Target, a heme NO-binding domain-containing protein: MKGIVFTEFLDLVEEKFGLEMVDTIVSQSQLESGGVYTAIGTYSFSEMLQLLQNLSAHTTISINNLLLTYGEHFFSVIEKSYPDLLATYKDPIEMLSSIENHIHIEVKKIYPNSEIPKFIVERREKNSLIMLYKSSRAMHHFGLGLMNKTFEHFNATATIELQKVKEDGTEVRFFIQKN

Starting binder, a 75-residue helical miniprotein: SELEELSERLRELAREIGEEAQDKALGQRYLFSARMYLFFSGLEGEENKEFYRAAIRYLEEELEEVRRRAAEAAQ

This is the structural model for those sequences.
Amino acid sequence: MKGIVFTEFLDLVEEKFGLEMVDTIVSQSQLESGGVYTAIGTYSFSEMLQLLQNLSAHTTISINNLLLTYGEHFFSVIEKSYPDLLATYKDPIEMLSSIENHIHIEVKKIYPNSEIPKFIVERREKNSLIMLYKSSRAMHHFGLGLMNKTFEHFNATATIELQKVKEDGTEVRFFIQKN
Amino acid sequence: SELEELSERLRELAREIGEEAQDKALGQRYLFSARMYLFFSGLEGEENKEFYRAAIRYLEEELEEVRRRAAEAAQ
Repeated sequence: MKGIVFTEFLDLVEEKFGLEMVDTIVSQSQLESGGVYTAIGTYSFSEMLQLLQNLSAHTTISINNLLLTYGEHFFSVIEKSYPDLLATYKDPIEMLSSIENHIHIEVKKIYPNSEIPKFIVERREKNSLIMLYKSSRAMHHFGLGLMNKTFEHFNATATIELQKVKEDGTEVRFFIQKN
Repeated sequence: SELEELSERLRELAREIGEEAQDKALGQRYLFSARMYLFFSGLEGEENKEFYRAAIRYLEEELEEVRRRAAEAAQ
């Protein structure tokens, strides 16, 4: 994982819960990095998972709700980093249905044998979308946070329901209805 | 560090492609796609460097193609 993922997360924890909480979850985790991240550095996902588990234990907020909040925050990083890309989309349904396809196409050109987490469009209509999330990581609440902010970016809201196809969260269906 | 150099080279290539193609969104799409893949892939250490090098090679070829098309359009 890129270090900006960790720096943005720890900044959010400091903002929401204070610097003492940041020190607590870092000290309780077994981090190869030592909890010192650079935006350009690369770090294990296991470090993020430990930080989330410890934060959940101290705040009594579920890991899923923490991932939701973090996903919503991370969308602001995307807005700042890729404003011209985001401006190519006219509505949130178009953006959500197209953006996975762009990532998949470009990565396959770079690494033809890559295994990519999938967001499969199962149905698309003017105001609704059904997407199937397939990944070895249970990150679907982070994805939900990104989707919520995608609609907000277009001055819209949506009702988004999740259905676990597999109980371990490796296959989740999103039912998205623009309000 | 080597990761920092690779990451900066990728960003520079994406920017140059956007400028040469007169399409900033195209350059941002390449950079976004590579970074989102690294985020979700779980690649670590040398595998991250290998992906950066592959992406740099690909974007260098894309930049040459963008330049060739621009030269043809000027004829």

The site combines a hydrophobic patch on the target (Phe74, Ile78, Tyr82, Leu85, Ile99, Ile103) with charged residues around it (Lys2, Asp84, Glu106) and a neighbouring ledge at Ile110 and Tyr111. The binder's second helix lies across the patch, and its third meets the ledge. Nothing here is measured: all structures and outcomes are computational predictions. Each round is compared with the template, the best design so far.

Problem: Round 1 makes Gln28→Ala and Gly42→Trp in the binder. Gln28 touches the target's Tyr82 and hydrogen-bonds to Asp84 and the backbone of Asp84 and Leu85; loop residue Gly42 grazes Arg137. How does the pair fare?

Solution: It ranks far lower, with no reliable pose. Alanine cannot make glutamine's side-chain hydrogen bonds, and tryptophan may crowd the loop; either could be responsible.

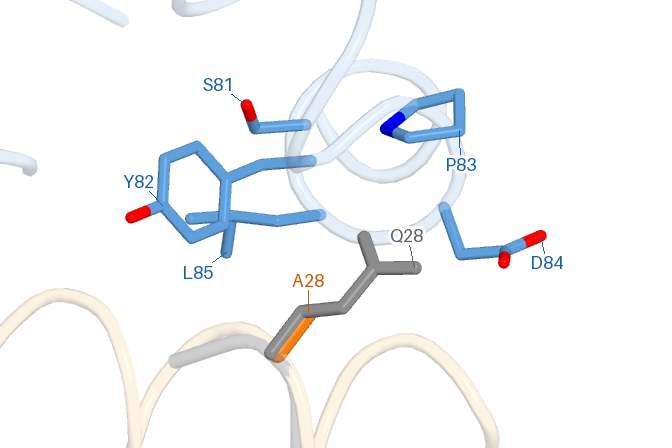
Gln28→Ala, overlaid on the template's pose near Tyr82, Asp84 and Leu85, with the old side chain gray, the new one orange and target residues blue. Throughout, dashed lines are the polar contacts of just the one model drawn; only those that persist from model to model count as bonds in the text.

Problem: Round 2 tries Gln28→Glu at that same hydrogen-bonding position, with Ser33→Tyr, where serine rests against the target's Glu106. What follows?

Solution: The design ranks lower. Glu28 keeps the backbone bonds but puts a negative charge beside Asp84. Tyr33 hydrogen-bonds to His102 and reaches Ile103, while the binder's Arg29 loses its salt bridge to Glu106. Repulsion and crowding are both plausible costs.

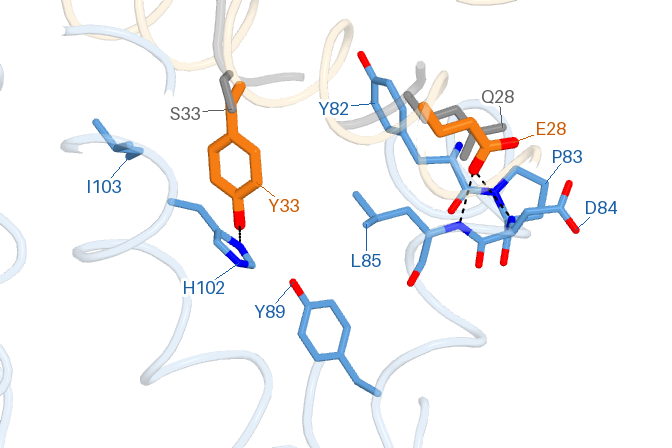
Gln28→Glu and Ser33→Tyr beside the target's Asp84, Leu85, His102 and Ile103.

Problem: The binder's Tyr37 lies against the target's Val107, Ser114 and Ile116, while Ser41 just brushes Arg137. What do Tyr37→Leu and Ser41→Val do in round 3?

Solution: They rank lower. Leu37 lets go of Ser114, Val41 finds Ile116, and the binder's Phe39 changes partners. Leucine may cover this surface less well than a ring.

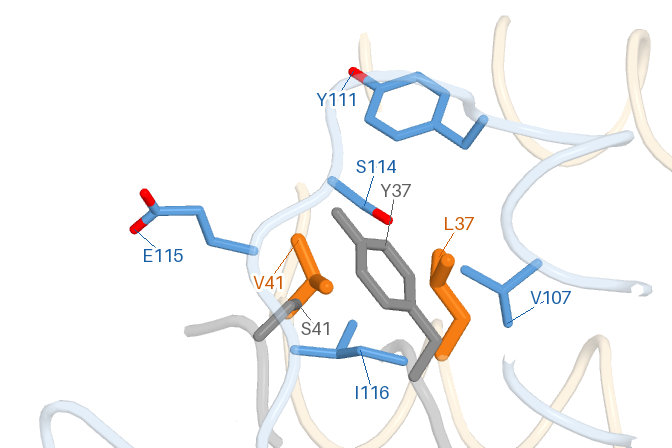
Tyr37→Leu and Ser41→Val near the target's Val107, Ser114 and Ile116.

Problem: Round 4 pairs Gln28→Tyr, at the contact with the target's Asp84 and Leu85, with Ala54→Phe, where alanine touches Tyr111. What happens with two added rings?

Solution: The ranking falls far lower, and the complex cannot be modelled with confidence. Tyrosine probably cannot reproduce the amide's hydrogen bonds, and phenylalanine may lack room.

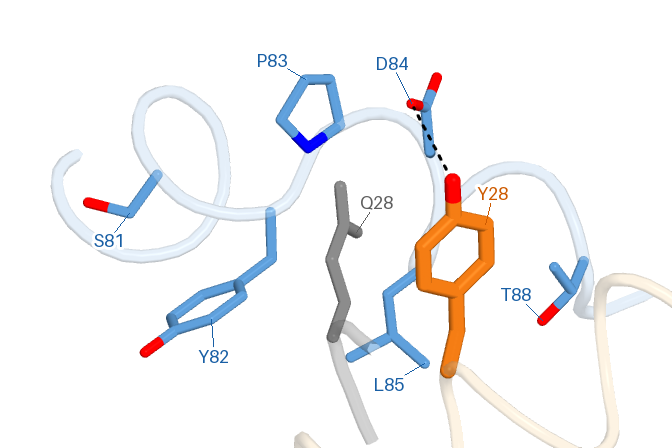
Gln28→Tyr beside the target's Tyr82, Asp84 and Leu85.

Problem: The binder's Lys24 touches the target's Asp84. Phe51 sits on Ile110 and Tyr111, with a backbone hydrogen bond to the latter. How does round 5, Lys24→Gly with Phe51→Thr, compare?

Solution: It ranks far lower and yields no dependable pose. Glycine tends to loosen helices, and threonine offers the ledge much less hydrophobic surface, so both may contribute.

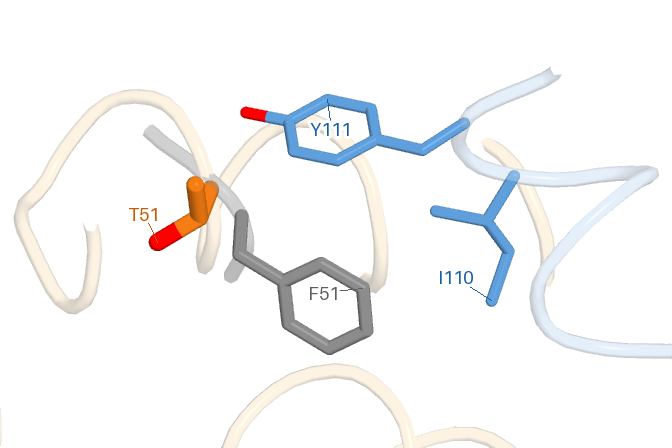
Phe51→Thr, overlaid on the template's pose at the target's Ile110 and Tyr111.

Problem: Round 6 makes Met36→Phe and Phe39→Ile. Met36 contacts the target's Ile103; Phe39 nestles among Met1, Val5, Met139 and Phe142, its backbone bonded to Arg137. What is the result?

Solution: The variant ranks lower. Phe36 still meets Ile103, but Ile39 touches only Lys2, and the binder's Arg35 loses its hydrogen bond to Tyr82. The shorter, branched isoleucine seems unable to replace the ring.

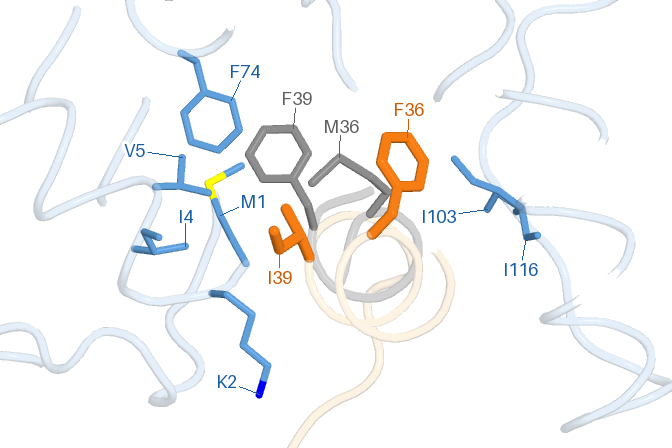
Phe39→Ile and Met36→Phe among the target's Met1, Lys2, Val5 and Ile103.

Problem: The binder's Ala25 abuts the target's Asp84, and Arg29 lies along Leu85 and His102 while salt-bridging Glu106. Where do Ala25→Ile and Arg29→Gln leave round 7?

Solution: Far lower in the ranking. Gln29 hydrogen-bonds to His102 but gives up Leu85 and the salt bridge. Ile25 adds Leu85 and Thr88, yet Gln28 loses its packing and backbone bond with Asp84, suggesting that extra bulk displaces it.

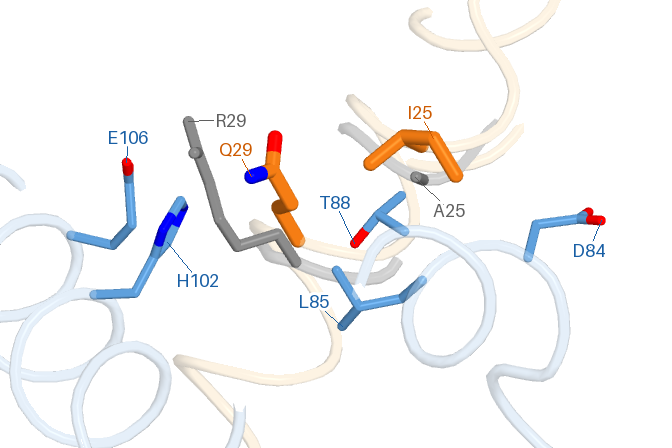
Arg29→Gln and Ala25→Ile near the target's Asp84, Leu85, His102 and Glu106.

Problem: Round 8 combines Leu10→Pro, in the first helix and without steady target contact, with Arg29→Met, at the salt bridge to Glu106. How does it place?

Solution: It ranks lower. Met29 keeps Leu85 and His102 without the salt bridge, and Pro10 stays off the target. Proline could disrupt its helix, but this round cannot separate the two effects.

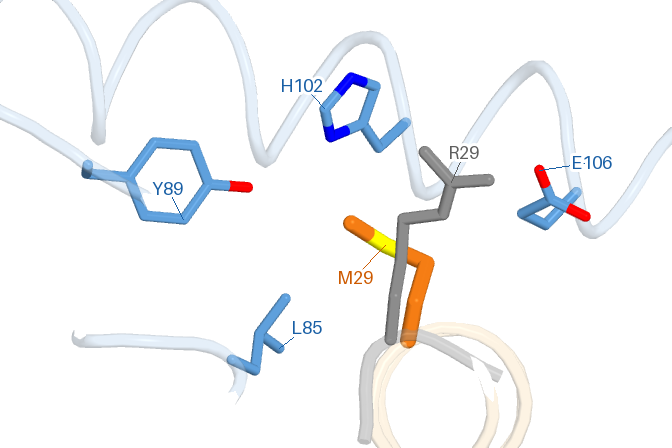
Arg29→Met beside the target's Leu85, His102 and Glu106.

Problem: Round 9 tests Ala25→Val, next to the target's Asp84, and Leu31→Phe, where leucine leans on Tyr82. What do these larger side chains bring?

Solution: A far lower rank. Val25 reaches Leu85 and Thr88, but Phe31 scarcely meets Tyr82, and Arg35's hydrogen bond to that tyrosine disappears. The added bulk may unseat the helix.

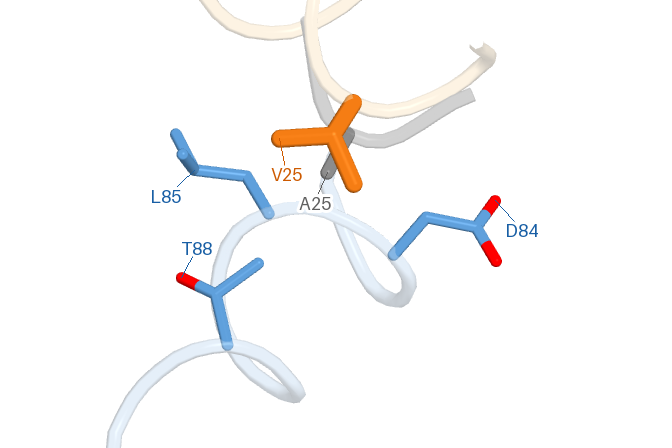
Ala25→Val near the target's Asp84, Leu85 and Thr88.

Problem: The binder's Ser7 only skims the target's Lys2 and Ile40, as Glu50 does Tyr111. What comes of Ser7→Tyr and Glu50→Asn in round 10?

Solution: The pair ranks far lower, leaving the pose uncertain. Such faint original contacts do not explain the drop.

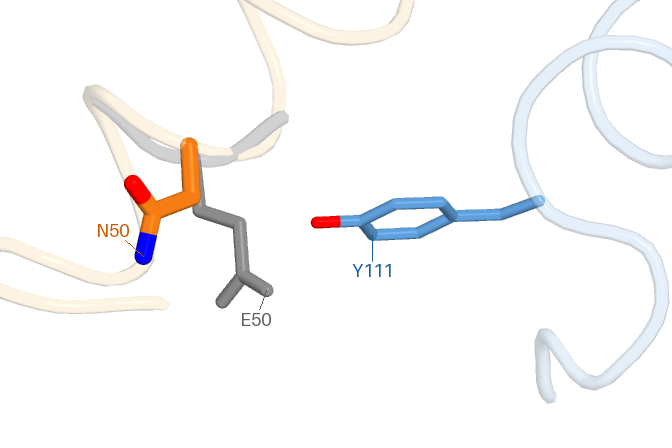
Glu50→Asn, overlaid on the template's pose near the target's Tyr111.

Problem: Round 11 makes Phe32→His and Tyr58→Pro. Phe32 sits among the target's Ile78, Tyr82, Leu85 and Ile99, and Tyr58 lies on Lys109 and Ile110. How does the design respond?

Solution: It ranks far lower, and no trustworthy pose emerges. Polar histidine is probably a poor match for the hydrophobic patch, while proline removes a ring and may break the third helix.

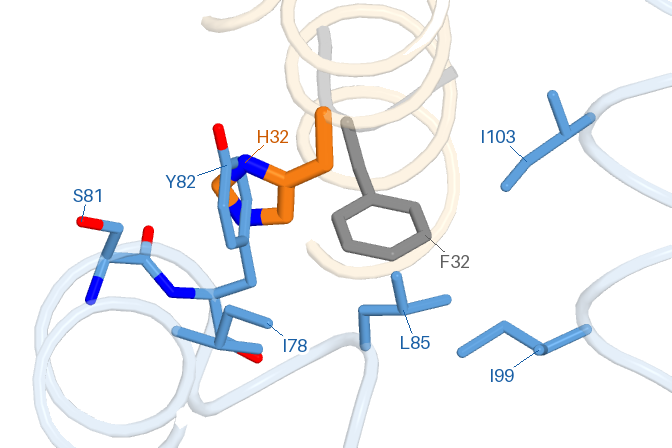
Phe32→His, overlaid on the template's pose among the target's Ile78, Tyr82, Leu85 and Ile99.

Problem: Lys24 and Leu31 of the binder contact the target's Asp84 and Tyr82, respectively. What is the effect of round 12's Lys24→Met and Leu31→Ala?

Solution: The rank is lower. Met24 still touches Asp84, without a complementary charge. Ala31 hardly reaches Tyr82, the pose shifts, and Arg35 again loses its bond to Tyr82. Together with round 9, this suggests leucine fits position 31 well.

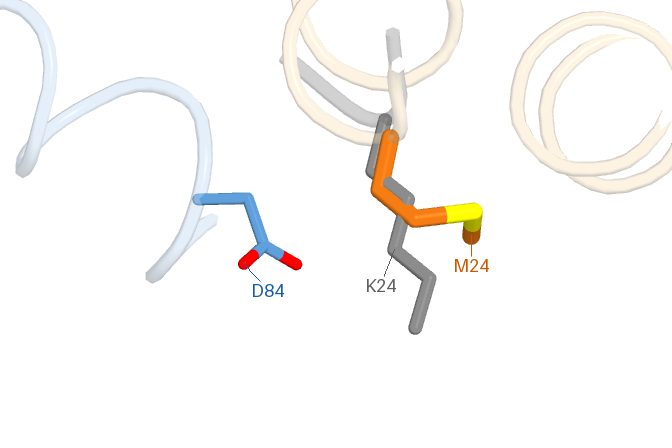
Lys24→Met beside the target's Asp84.

Problem: Round 13 joins Arg29→Met, at the salt bridge to the target's Glu106, with Arg35→Glu. Arg35 hydrogen-bonds to Tyr82 and sits near the positively charged Lys2. How does this pairing do?

Solution: It ranks higher and becomes the template. Met29 lies against Leu85 and Glu106. Glu35 keeps the Tyr82 bond without the like-charge encounter, a likely benefit, though neither substitution is tested alone. The binder's Phe39 trades Phe142 for Lys2 and Phe74, and Phe40 gains a backbone bond to Arg137. The Glu106 salt bridge appears dispensable, which makes proline the likelier problem in round 8.

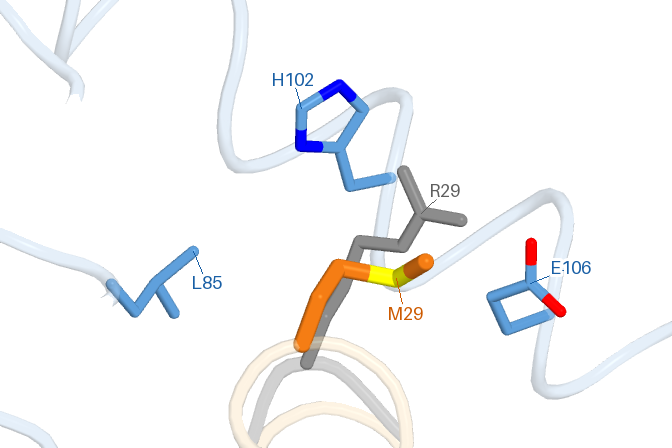
Arg29→Met with the target's Leu85, His102 and Glu106.

Problem: Round 14 introduces Tyr37→Trp, where tyrosine covers the target's Val107, Ser114 and Ile116, and Asn48→Asp, where asparagine touches Thr42. What changes?

Solution: The design ranks higher, and both substitutions join Met29 and Glu35 in the template. Trp37 spans Ile103, Val107, Tyr111 and Ser114, leaving Ile116. Asp48 salt-bridges Lys2 and hydrogen-bonds to Thr42. The broader ring and the matched charge may each help, outweighing contacts that the binder's Phe32 and Met36 lose with Ile78 and Ile103.

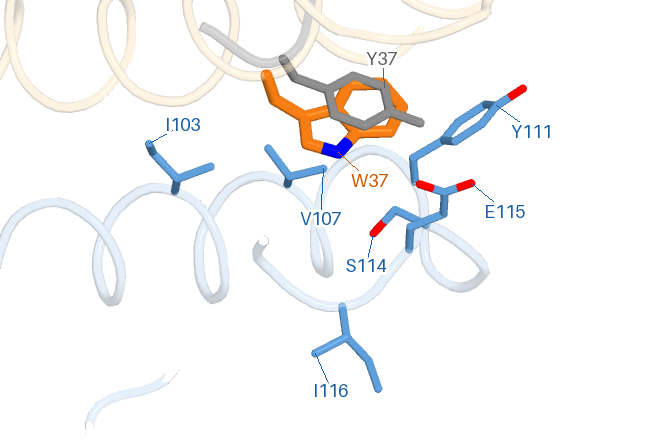
Tyr37→Trp among the target's Ile103, Val107, Tyr111 and Ser114.

Problem: The binder's Glu4 touches the target's Ile40. Phe39 now rests on Lys2 and Ile4, bonded backbone to backbone with Lys2. How do Glu4→Asp and Phe39→Tyr fare in round 15?

Solution: They rank about level, so the template stands. Both new residues keep the same contacts, presumably because the acid and the aromatic ring are preserved.

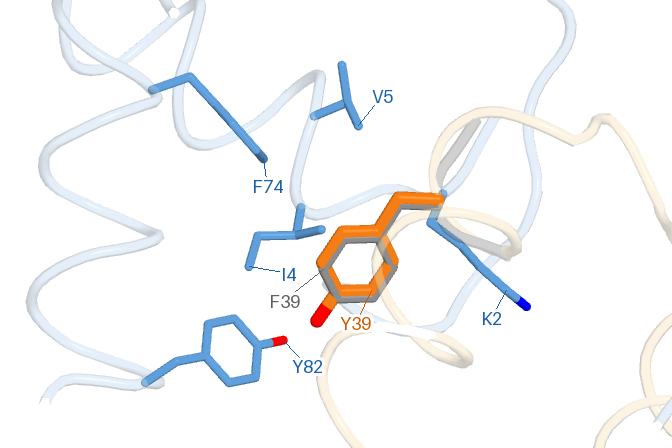
Phe39→Tyr beside the target's Lys2 and Ile4.

Problem: Round 16 makes Phe32→Ile and Ala55→Asp. Phe32 now contacts the target's Tyr82, Leu85, Ile99 and Ile103, and Ala55 faces Ile110. What is the outcome?

Solution: The variant ranks far lower, without a credible pose. Isoleucine, though hydrophobic, may not fill the ring's space, and aspartate would press a charge against nonpolar Ile110.

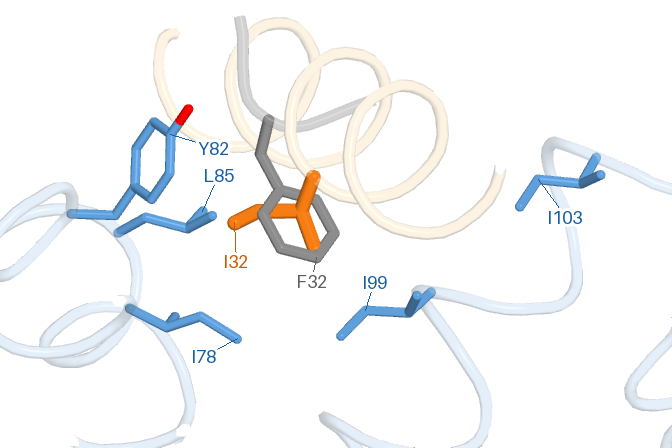
Phe32→Ile among the target's Tyr82, Leu85, Ile99 and Ile103.

Problem: Round 17 tries Glu4→Pro, at the contact with the target's Ile40, and Leu43→His, where a loop leucine grazes Thr42 and Tyr111. How does it rank?

Solution: Lower. Pro4 nearly loses Ile40, and His43 makes no lasting contact. Farther off, the Asp48 salt bridge, Trp37's contact with Ile103 and Ser33's bond to the His102 backbone vanish, hinting at an indirect change in how the binder sits.

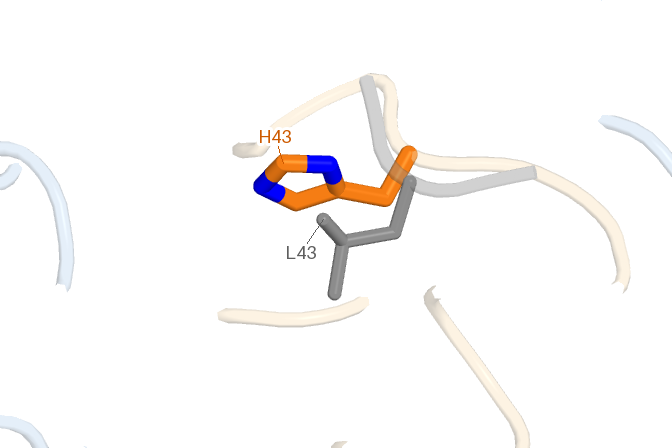
Leu43→His, with the old binder overlaid on the new pose and no target residue close enough to draw.

Problem: The binder's Ala25 touches the target's Asp84, and Leu38 lies against Lys2. What do Ala25→Arg and Leu38→Gln produce in round 18?

Solution: A design that ranks far lower. Arg25 meets Thr88 instead of pairing with Asp84, and Gln38 only brushes Lys2 and its neighbours. The binder's Met29 loses Leu85, and Met36 loses Ile78 and Tyr82. As with isoleucine and valine, bulk at position 25 may push the helix out of place.

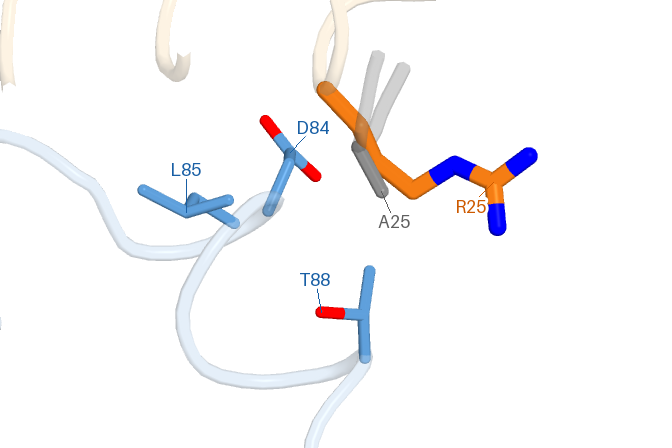
Ala25→Arg near the target's Asp84, Leu85 and Thr88.

The best design overall comes from round 14 and carries Arg29→Met, Arg35→Glu, Tyr37→Trp and Asn48→Asp. It ranks far higher than the start, with a confidently predicted interface.

Final binder: SELEELSERLRELAREIGEEAQDKALGQMYLFSAEMWLFFSGLEGEEDKEFYRAAIRYLEEELEEVRRRAAEAAQ

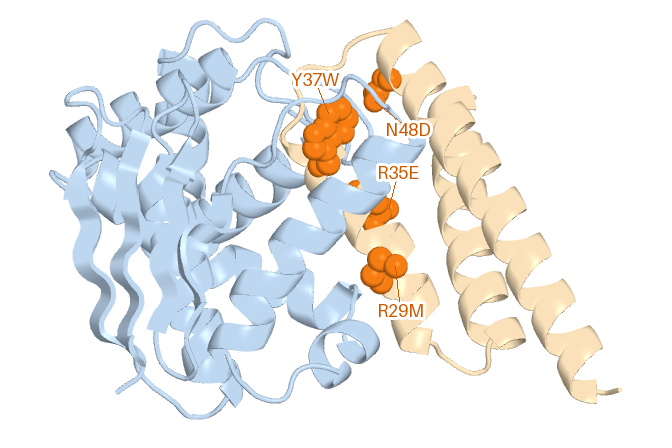
The final complex, with the target pale blue, the binder pale orange and the substituted side chains as orange spheres.

What does this target want from a binder? Because substitutions come in pairs, each preference is an inference. The predictions favor a hydrophobic face on the second helix: Phe32 in the patch around the target's Leu85 and Ile99, Leu31 and Met36 against Tyr82, Met29 along Leu85, and a broad Trp37 over Val107 and Tyr111. Position 39 takes phenylalanine or tyrosine, and Phe40 meets the target's Val5, Phe74 and Phe142. On the third helix, Phe51, Ala55 and Tyr58 supply nonpolar cover for Ile110.

Around that core, the predictions favor a neutral Gln28 bonding to the target's Asp84 and the Leu85 backbone, a small Ala25 beside it, and acids near Lys2, with Glu35 bonding to Tyr82 and Asp48 forming the salt bridge. They disfavor bulk at position 25, like charges beside Asp84 or Lys2, polar or smaller replacements for the interface rings, and proline or glycine within the helices.